Designing a nanobody against a Kocuria GNAT family acetyltransferase

The target, a GNAT family acetyltransferase from Kocuria or possibly one domain of it, has this sequence: MADIAAEDREFLSDPAGRVVLGLDGTGEPAGFATVCDGPQRWELQFEPGLQPERELVKLYVLERLHGSGLGRQLLDEAVEGHDPVYLWIMAGNARAEAFYAKNGFERIGPAYQADGPWSGQETFRMRRS

The starting binder is a nanobody of 125 residues: DVQLVESGGGLVQPGGSLRLSCAASGFTINSYNMGWFRQAPGKEREFIGAIRANSNIIYYAVSEKGRFTISRDNSKNTLYLQMNSLRPEDTAVYYCAAGANSSLSVTDANNYDYWGQGTLVTVSS

A model of the two together, with the target as the first chain:
Amino acid sequence: MADIAAEDREFLSDPAGRVVLGLDGTGEPAGFATVCDGPQRWELQFEPGLQPERELVKLYVLERLHGSGLGRQLLDEAVEGHDPVYLWIMAGNARAEAFYAKNGFERIGPAYQADGPWSGQETFRMRRS
Amino acid sequence: DVQLVESGGGLVQPGGSLRLSCAASGFTINSYNMGWFRQAPGKEREFIGAIRANSNIIYYAVSEKGRFTISRDNSKNTLYLQMNSLRPEDTAVYYCAAGANSSLSVTDANNYDYWGQGTLVTVSS
């Protein structure tokens, strides 16, 4: 099983953070979601006026399980009726954007230029009320 | 009669591991939300993690940071909690719980209808 917690350093400073793990039919890890009470510190560098709100930090599903419904199950479990919830997504990730739109998310706010290895790409938020 | 019986608690050194079992009778555990909670002396009951009914989705409190693993064996009608890298602050009575309404939040102890008697875990040198 992957070490999900090791990748979420900012997440570790949020006592409201949660991890949801999905298994396949053989009991092996197949996807996960992580949530916190946002904003995380890095977001304030783009938008200093962000107010506290539930944030979906990661949602990952193994490629062989795309379209299986696991992504929606992980999303629903991670949110647990704690709408509103928002997330950040890279512009041009059409599959992810379509998935979130199908699940009631809408783009909010402006796009921002990503830094470092993602230079030349934009990121923006989506939100479900 | 619905019954939950925890076992596997005991004394363990810091850094050690324990596997707790929760044997269920009177119902099929796959049809219930199944959760683990713990309560240290003088503290409120704390959510550890849960598996939702008819699902392979496992929900964990982030404070466990991958040290704890929940699994369900439907053929033995038993829920497990594998605890690794144990610390003195993990000392508590550990409870297994079952909730009949599969649509309710799994993190709220009030949404669980049946509880075991608990098993004591002590982490001390």

The site on the target combines a strand running from Arg18 to Leu23, helical residues including Phe11, Leu12, Gln73 and Glu77, and loop residues such as Gly17 and Glu80. Numbering is sequential along each chain and follows no antibody scheme.

The binder lies along the target strand, with its Asn56, Ile58 and Tyr60 making backbone hydrogen bonds to Leu23, Leu21 and Val19, respectively. Its second binding loop, CDR2, also meets Gln73 and the two glutamates, while its third, CDR3, reaches Glu80.

All structures here are computed models, and the binding outcomes are predictions drawn from them rather than measurements. Each trial makes a change to the template, meaning the best design so far, and is judged against it.

Trial 1. Q: Can the I57T variant out-bind the template in the models? A: No, it falls short. Binder Ile57, in CDR2, rests against target Gln73 and Glu77, whereas the threonine variant has no reliable placement on the target. Threonine is smaller and more polar, so it may cover the carbon stems of those side chains less well.

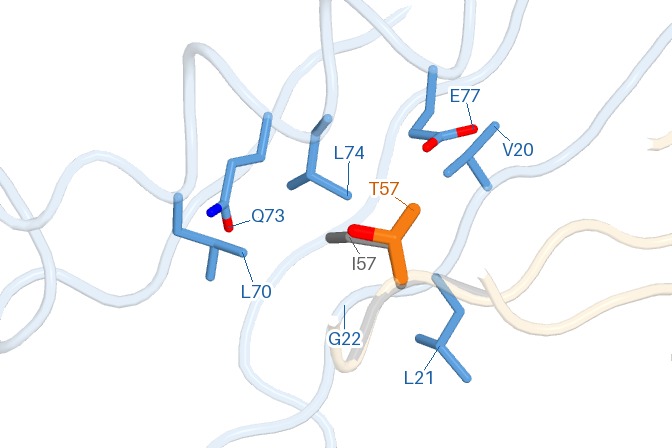
I57T is laid onto the template's pose near target Gln73 and Glu77, with the old side chain in gray, the new one in orange and target residues in blue. In every panel, a dashed line is a polar contact in that particular model; the text follows the consensus of the predictions, so the two can differ.

Trial 2. Q: Is the binder predicted to bind better or worse after V106Y? A: Worse, apparently. Binder Val106, in CDR3, only grazes target Glu80, yet with tyrosine there the binding arrangement becomes uncertain. The large ring might disturb the loop, but so slight a contact does not explain the result.

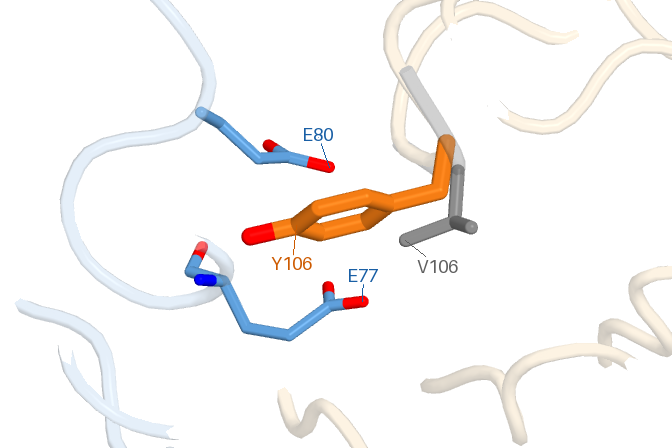
V106Y is overlaid on the template's pose beside target Glu77 and Glu80.

Trial 3. Q: Does N56S sacrifice predicted binding strength? A: Yes, strength is sacrificed. Binder Asn56, in CDR2, lies against target Leu23 as well as pairing with its backbone. Serine could in principle keep the backbone bond, but the variant does not dock convincingly, which suggests that the asparagine side chain contributes to packing or loop shape.

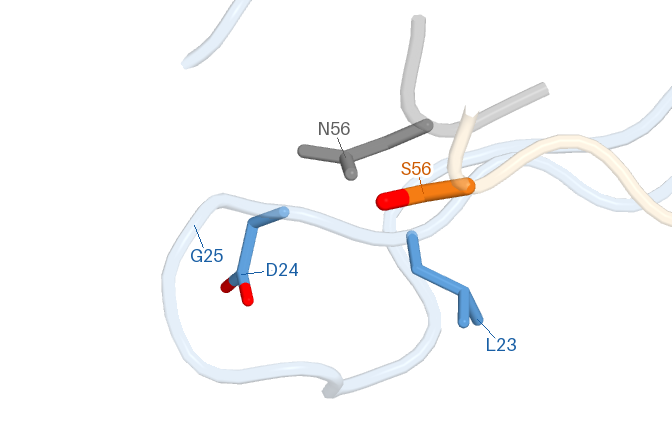
N56S is shown with target Leu23, Asp24 and Gly25.

Trial 4. Q: What is the expected affinity change for the N56H variant? A: A decrease. Histidine puts a ring where the binder's asparagine meets target Leu23, and no dependable complex emerges. Since a smaller and a larger polar residue both do worse, polarity alone is probably not enough here.

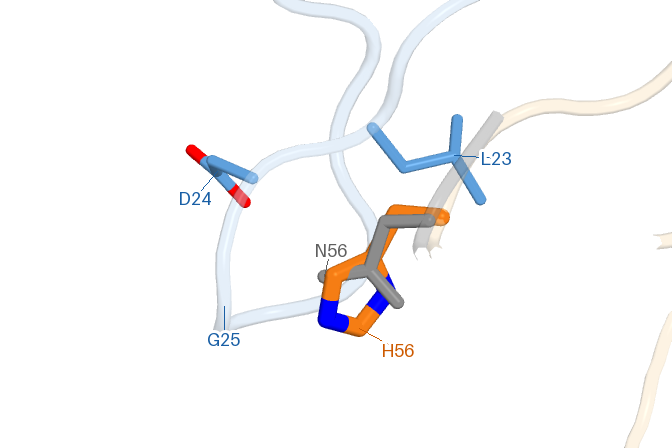
N56H appears beside target Leu23, Asp24 and Gly25.

Trial 5. Q: What's the computed binding verdict on I58V? A: Unfavorable: weaker binding. Binder Ile58, in CDR2, pairs with the backbone of target Leu21 and leans on Leu23. Valine keeps the branched shape with one carbon fewer, and the binder's position becomes unclear. That carbon may help fill the hydrophobic space beside Leu23.

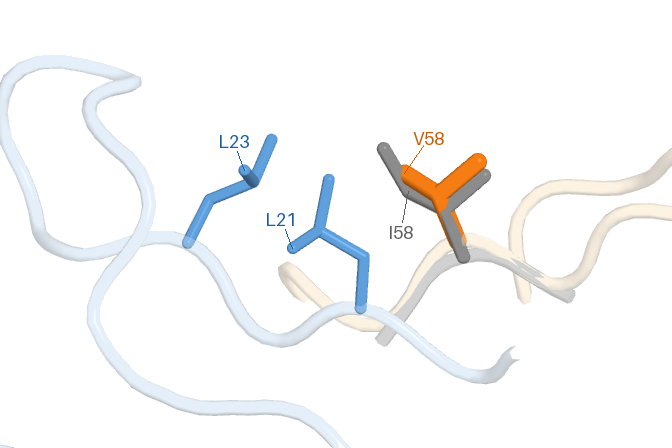
I58V is shown with target Leu21 and Leu23.

Trial 6. Q: Can the N56G variant be expected to out-bind the template? A: No, it falls short. Glycine removes the binder's side chain next to target Leu23, and the modelled complex is too uncertain to read. Lost packing or a more flexible backbone could each loosen this end of the strand pairing.

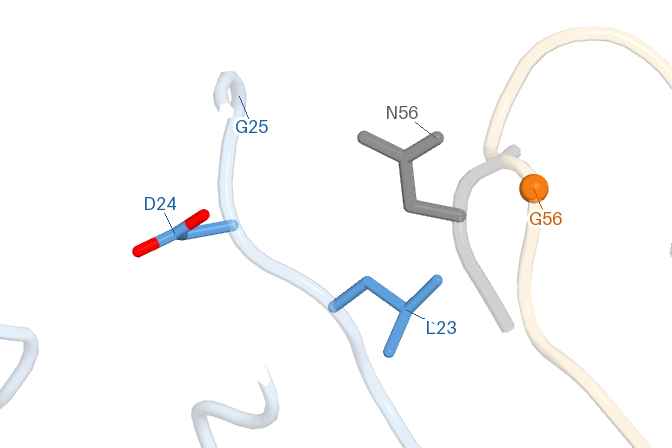
N56G is laid onto the template's pose near target Leu23, Asp24 and Gly25.

Trial 7. Q: Would the modelled binder bind better or worse after R52H? A: Worse, it seems. Binder Arg52, in CDR2, presses against target Glu77 and forms salt bridges with both Glu77 and Glu80. The histidine variant finds no clear seat on the target. Being shorter and mostly uncharged at neutral pH, histidine is probably a poor partner for these acids.

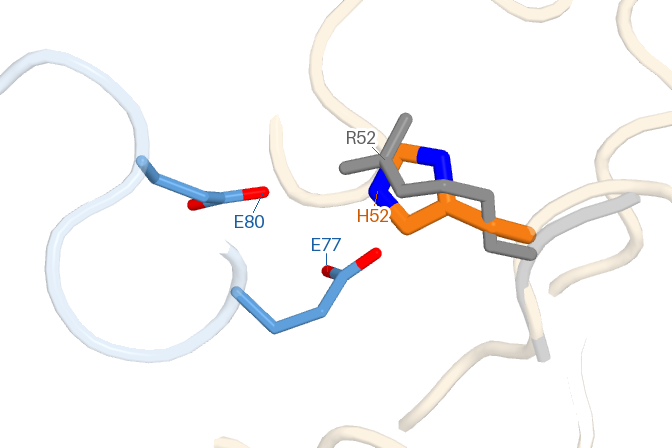
R52H is overlaid on the template's pose with target Glu77 and Glu80.

Trial 8. Q: Does R52Y sacrifice binding strength in the prediction? A: Yes, it does. Tyrosine can donate a hydrogen bond, but it cannot replace the arginine's salt bridges to target Glu77 and Glu80. The docking is again doubtful, consistent with a need for positive charge at this binder position.

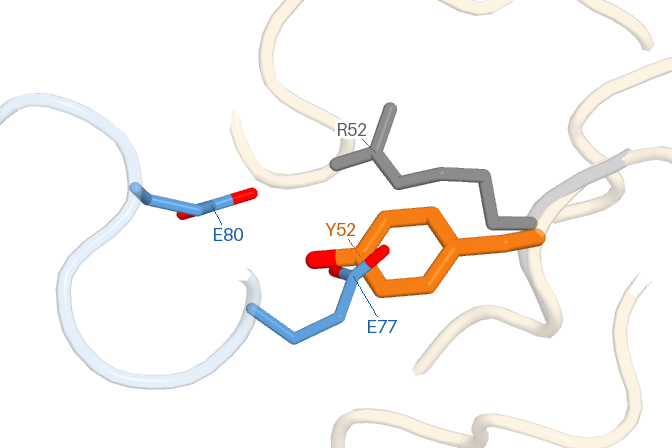
R52Y is superimposed on the template's pose beside target Glu77 and Glu80.

Trial 9. Q: What affinity change is expected for the I58W variant? A: A decrease. With tryptophan in place of binder Ile58, there is no trustworthy arrangement to show the contacts with target Leu21 and Leu23 surviving. Valine and tryptophan are both hydrophobic and both do worse, so size and shape appear to matter.

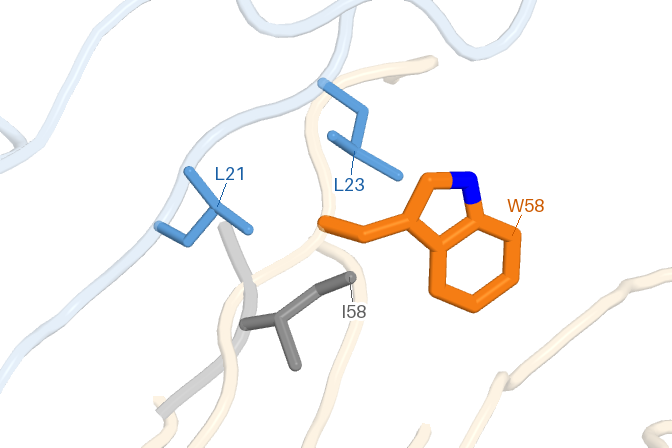
I58W appears next to target Leu21 and Leu23.

Trial 10. Q: What's the predicted binding verdict on T107H? A: Unfavorable, with weaker binding. Binder Thr107, in CDR3, makes only glancing contact with target Glu80, and the histidine variant cannot be placed with confidence. The contacts offer no clear reason for the loss.

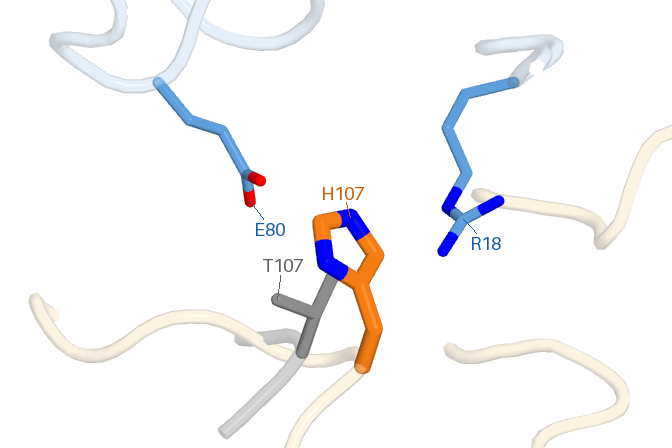
T107H is shown with target Arg18 and Glu80.

Trial 11. Q: Can the R52K variant out-bind the template in the models? A: Yes, it can, and by a wide margin. Binder Lys52 keeps the packing and salt bridge with target Glu77 but gives up the bridge to Glu80. Elsewhere, binder framework residue Phe47 comes into contact with target Arg18. Lysine retains the positive charge that histidine and tyrosine lack, and its compact tip may suit Glu77 better than arginine's broad one, though the contacts hardly explain so large a gain. R52K is carried into the template.

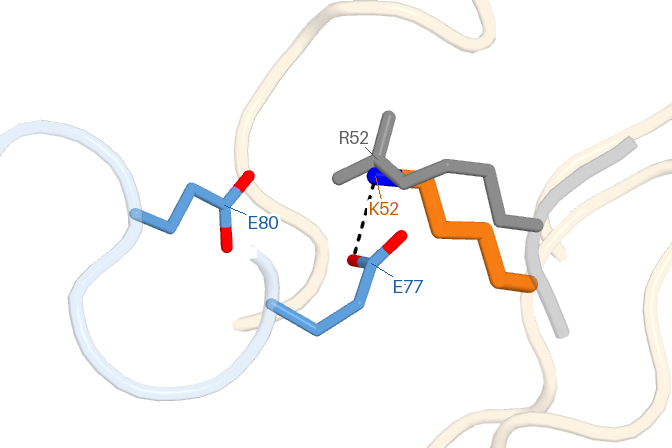
R52K is shown with target Glu77 and Glu80.

Trial 12. Q: Is binding predicted to be better or worse after K52E? A: Far worse. The change reverses the charge of the binder residue that pairs with target Glu77, and no credible binding arrangement remains. Repulsion from Glu77 and nearby Glu80 is the likely cause. The template keeps Lys52.

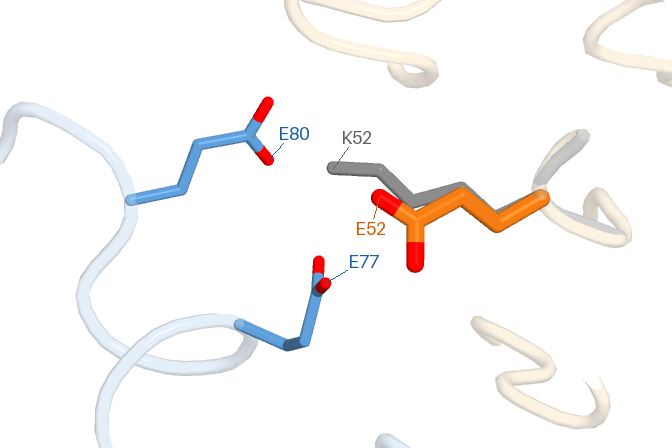
K52E is laid onto the template's pose near target Glu77 and Glu80.

Trial 13. Q: Does I57N sacrifice computed binding strength? A: Yes, a great deal of it. Asparagine puts a polar amide where binder Ile57 lies against target Gln73 and Glu77, and the complex becomes poorly defined. Together with the threonine result, this suggests that the spot prefers a nonpolar side chain, even though both target residues have polar tips.

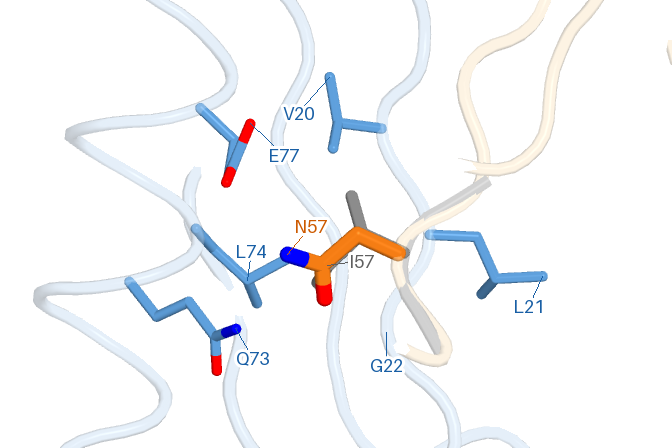
I57N is overlaid on the template's pose among target Val20, Gln73, Leu74 and Glu77.

Trial 14. Q: What is the expected affinity change for the Y59H variant? A: An increase. In the template, binder Tyr59 of CDR2 touches target Val20 and Glu77 and hydrogen-bonds to both the backbone and side chain of Glu77. Histidine loses the backbone bond, keeps the rest, and adds packing and a hydrogen bond with target Arg18, while binder Phe47 loses its contact with that arginine. The smaller ring can both donate and accept hydrogen bonds, which may help it link the target's strand and helix. Y59H joins R52K in the template.

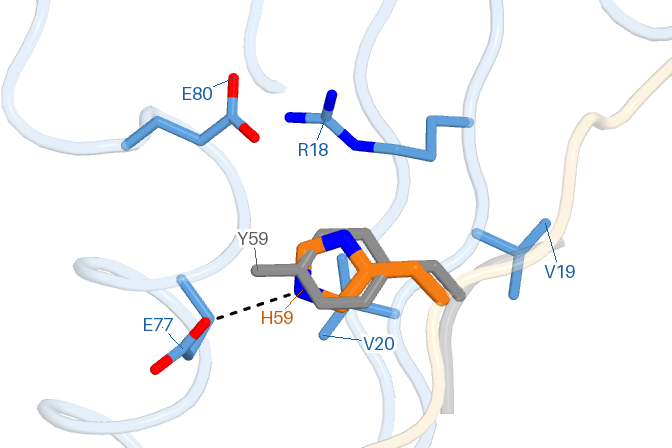
Y59H is shown among target Arg18, Val20, Glu77 and Glu80.

Trial 15. Q: What's the computed binding verdict on N56G in the present template? A: Unfavorable: weaker binding. Binder Asn56 has a backbone bond and packing with target Leu23, whereas Gly56 holds no consistent contact with the target. Binder Ile58 gains packing against target Leu21, apparently too little to compensate. Asparagine may hold the loop in a shape that allows the backbone bond.

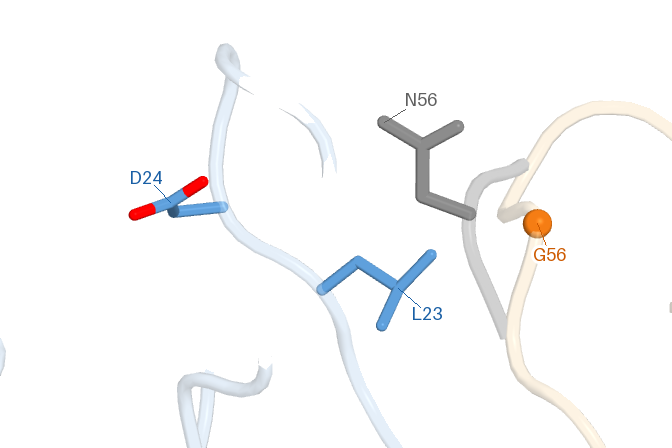
N56G appears beside target Leu23 and Asp24.

Trial 16. Q: Can the S105F variant be expected to out-bind the template? A: No, it roughly ties. Binder Ser105, in CDR3, hydrogen-bonds to target Glu80, and phenylalanine instead rests against the same residue. One kind of contact seems to stand in for the other, and the template keeps serine.

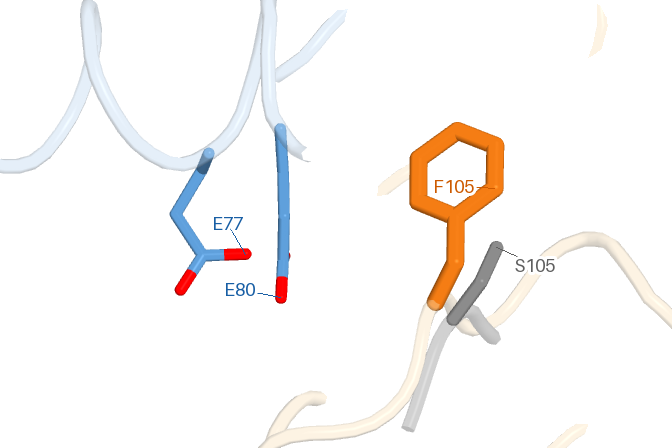
S105F is shown with target Glu77 and Glu80.

Trial 17. Q: Would the modelled binder bind better or worse after I57Y? A: Worse, apparently. Where binder Ile57 touches target Gln73 and Glu77, tyrosine reaches Val20, Gly22, Leu70, Leu74 and Glu77 and hydrogen-bonds to Gln73. However, binder Asn56 loses its packing against target Leu23. The bulky ring may shift the neighboring strand pairing, so a wider footprint need not mean a better fit. The template keeps Ile57.

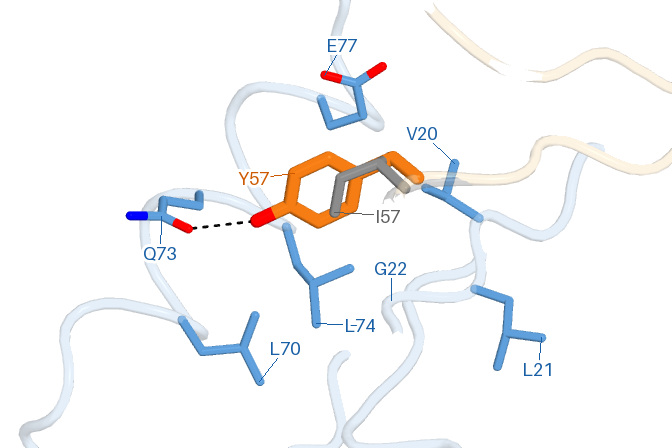
I57Y is shown among target Val20, Gly22, Leu70, Gln73, Leu74 and Glu77.

The best design overall is R52K/Y59H. It is predicted to bind far better than the starting nanobody, and its interface is modelled with moderate confidence.

Its sequence is: DVQLVESGGGLVQPGGSLRLSCAASGFTINSYNMGWFRQAPGKEREFIGAIKANSNIIHYAVSEKGRFTISRDNSKNTLYLQMNSLRPEDTAVYYCAAGANSSLSVTDANNYDYWGQGTLVTVSS

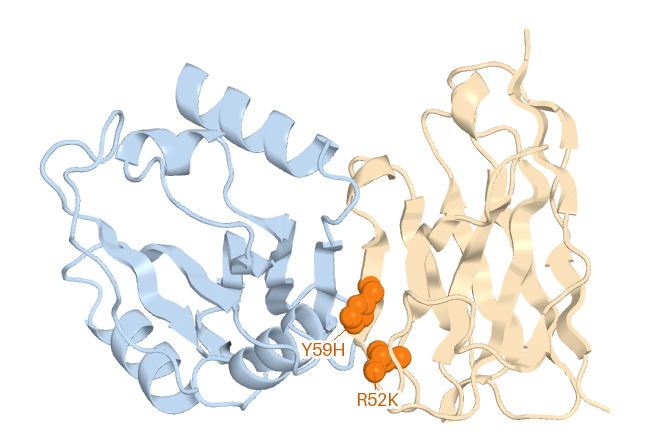
The whole final complex shows the target in pale blue and the binder in pale orange, with the R52K/Y59H side chains as orange spheres.

Against this target, the predictions favor a binder that pairs its backbone with the stretch from Gly17 to Leu23. Binder Asn56, Ile58, Tyr60 and Val62 supply those bonds, and Val62 also nestles against target Phe11 and Leu12, although positions 60 and 62 are untested. Asparagine at 56 and isoleucine at 57 and 58 outperform every smaller or larger replacement tried.

Around target Glu77, the predictions favor a positive charge at binder position 52, with lysine well ahead of arginine, and a histidine at 59 that can also reach target Arg18. Binder position 105 accepts either serine or phenylalanine beside target Glu80. The models argue against neutral rings or an acid at binder position 52, small polar residues or tyrosine at 57, and the larger rings tried at 106 and 107.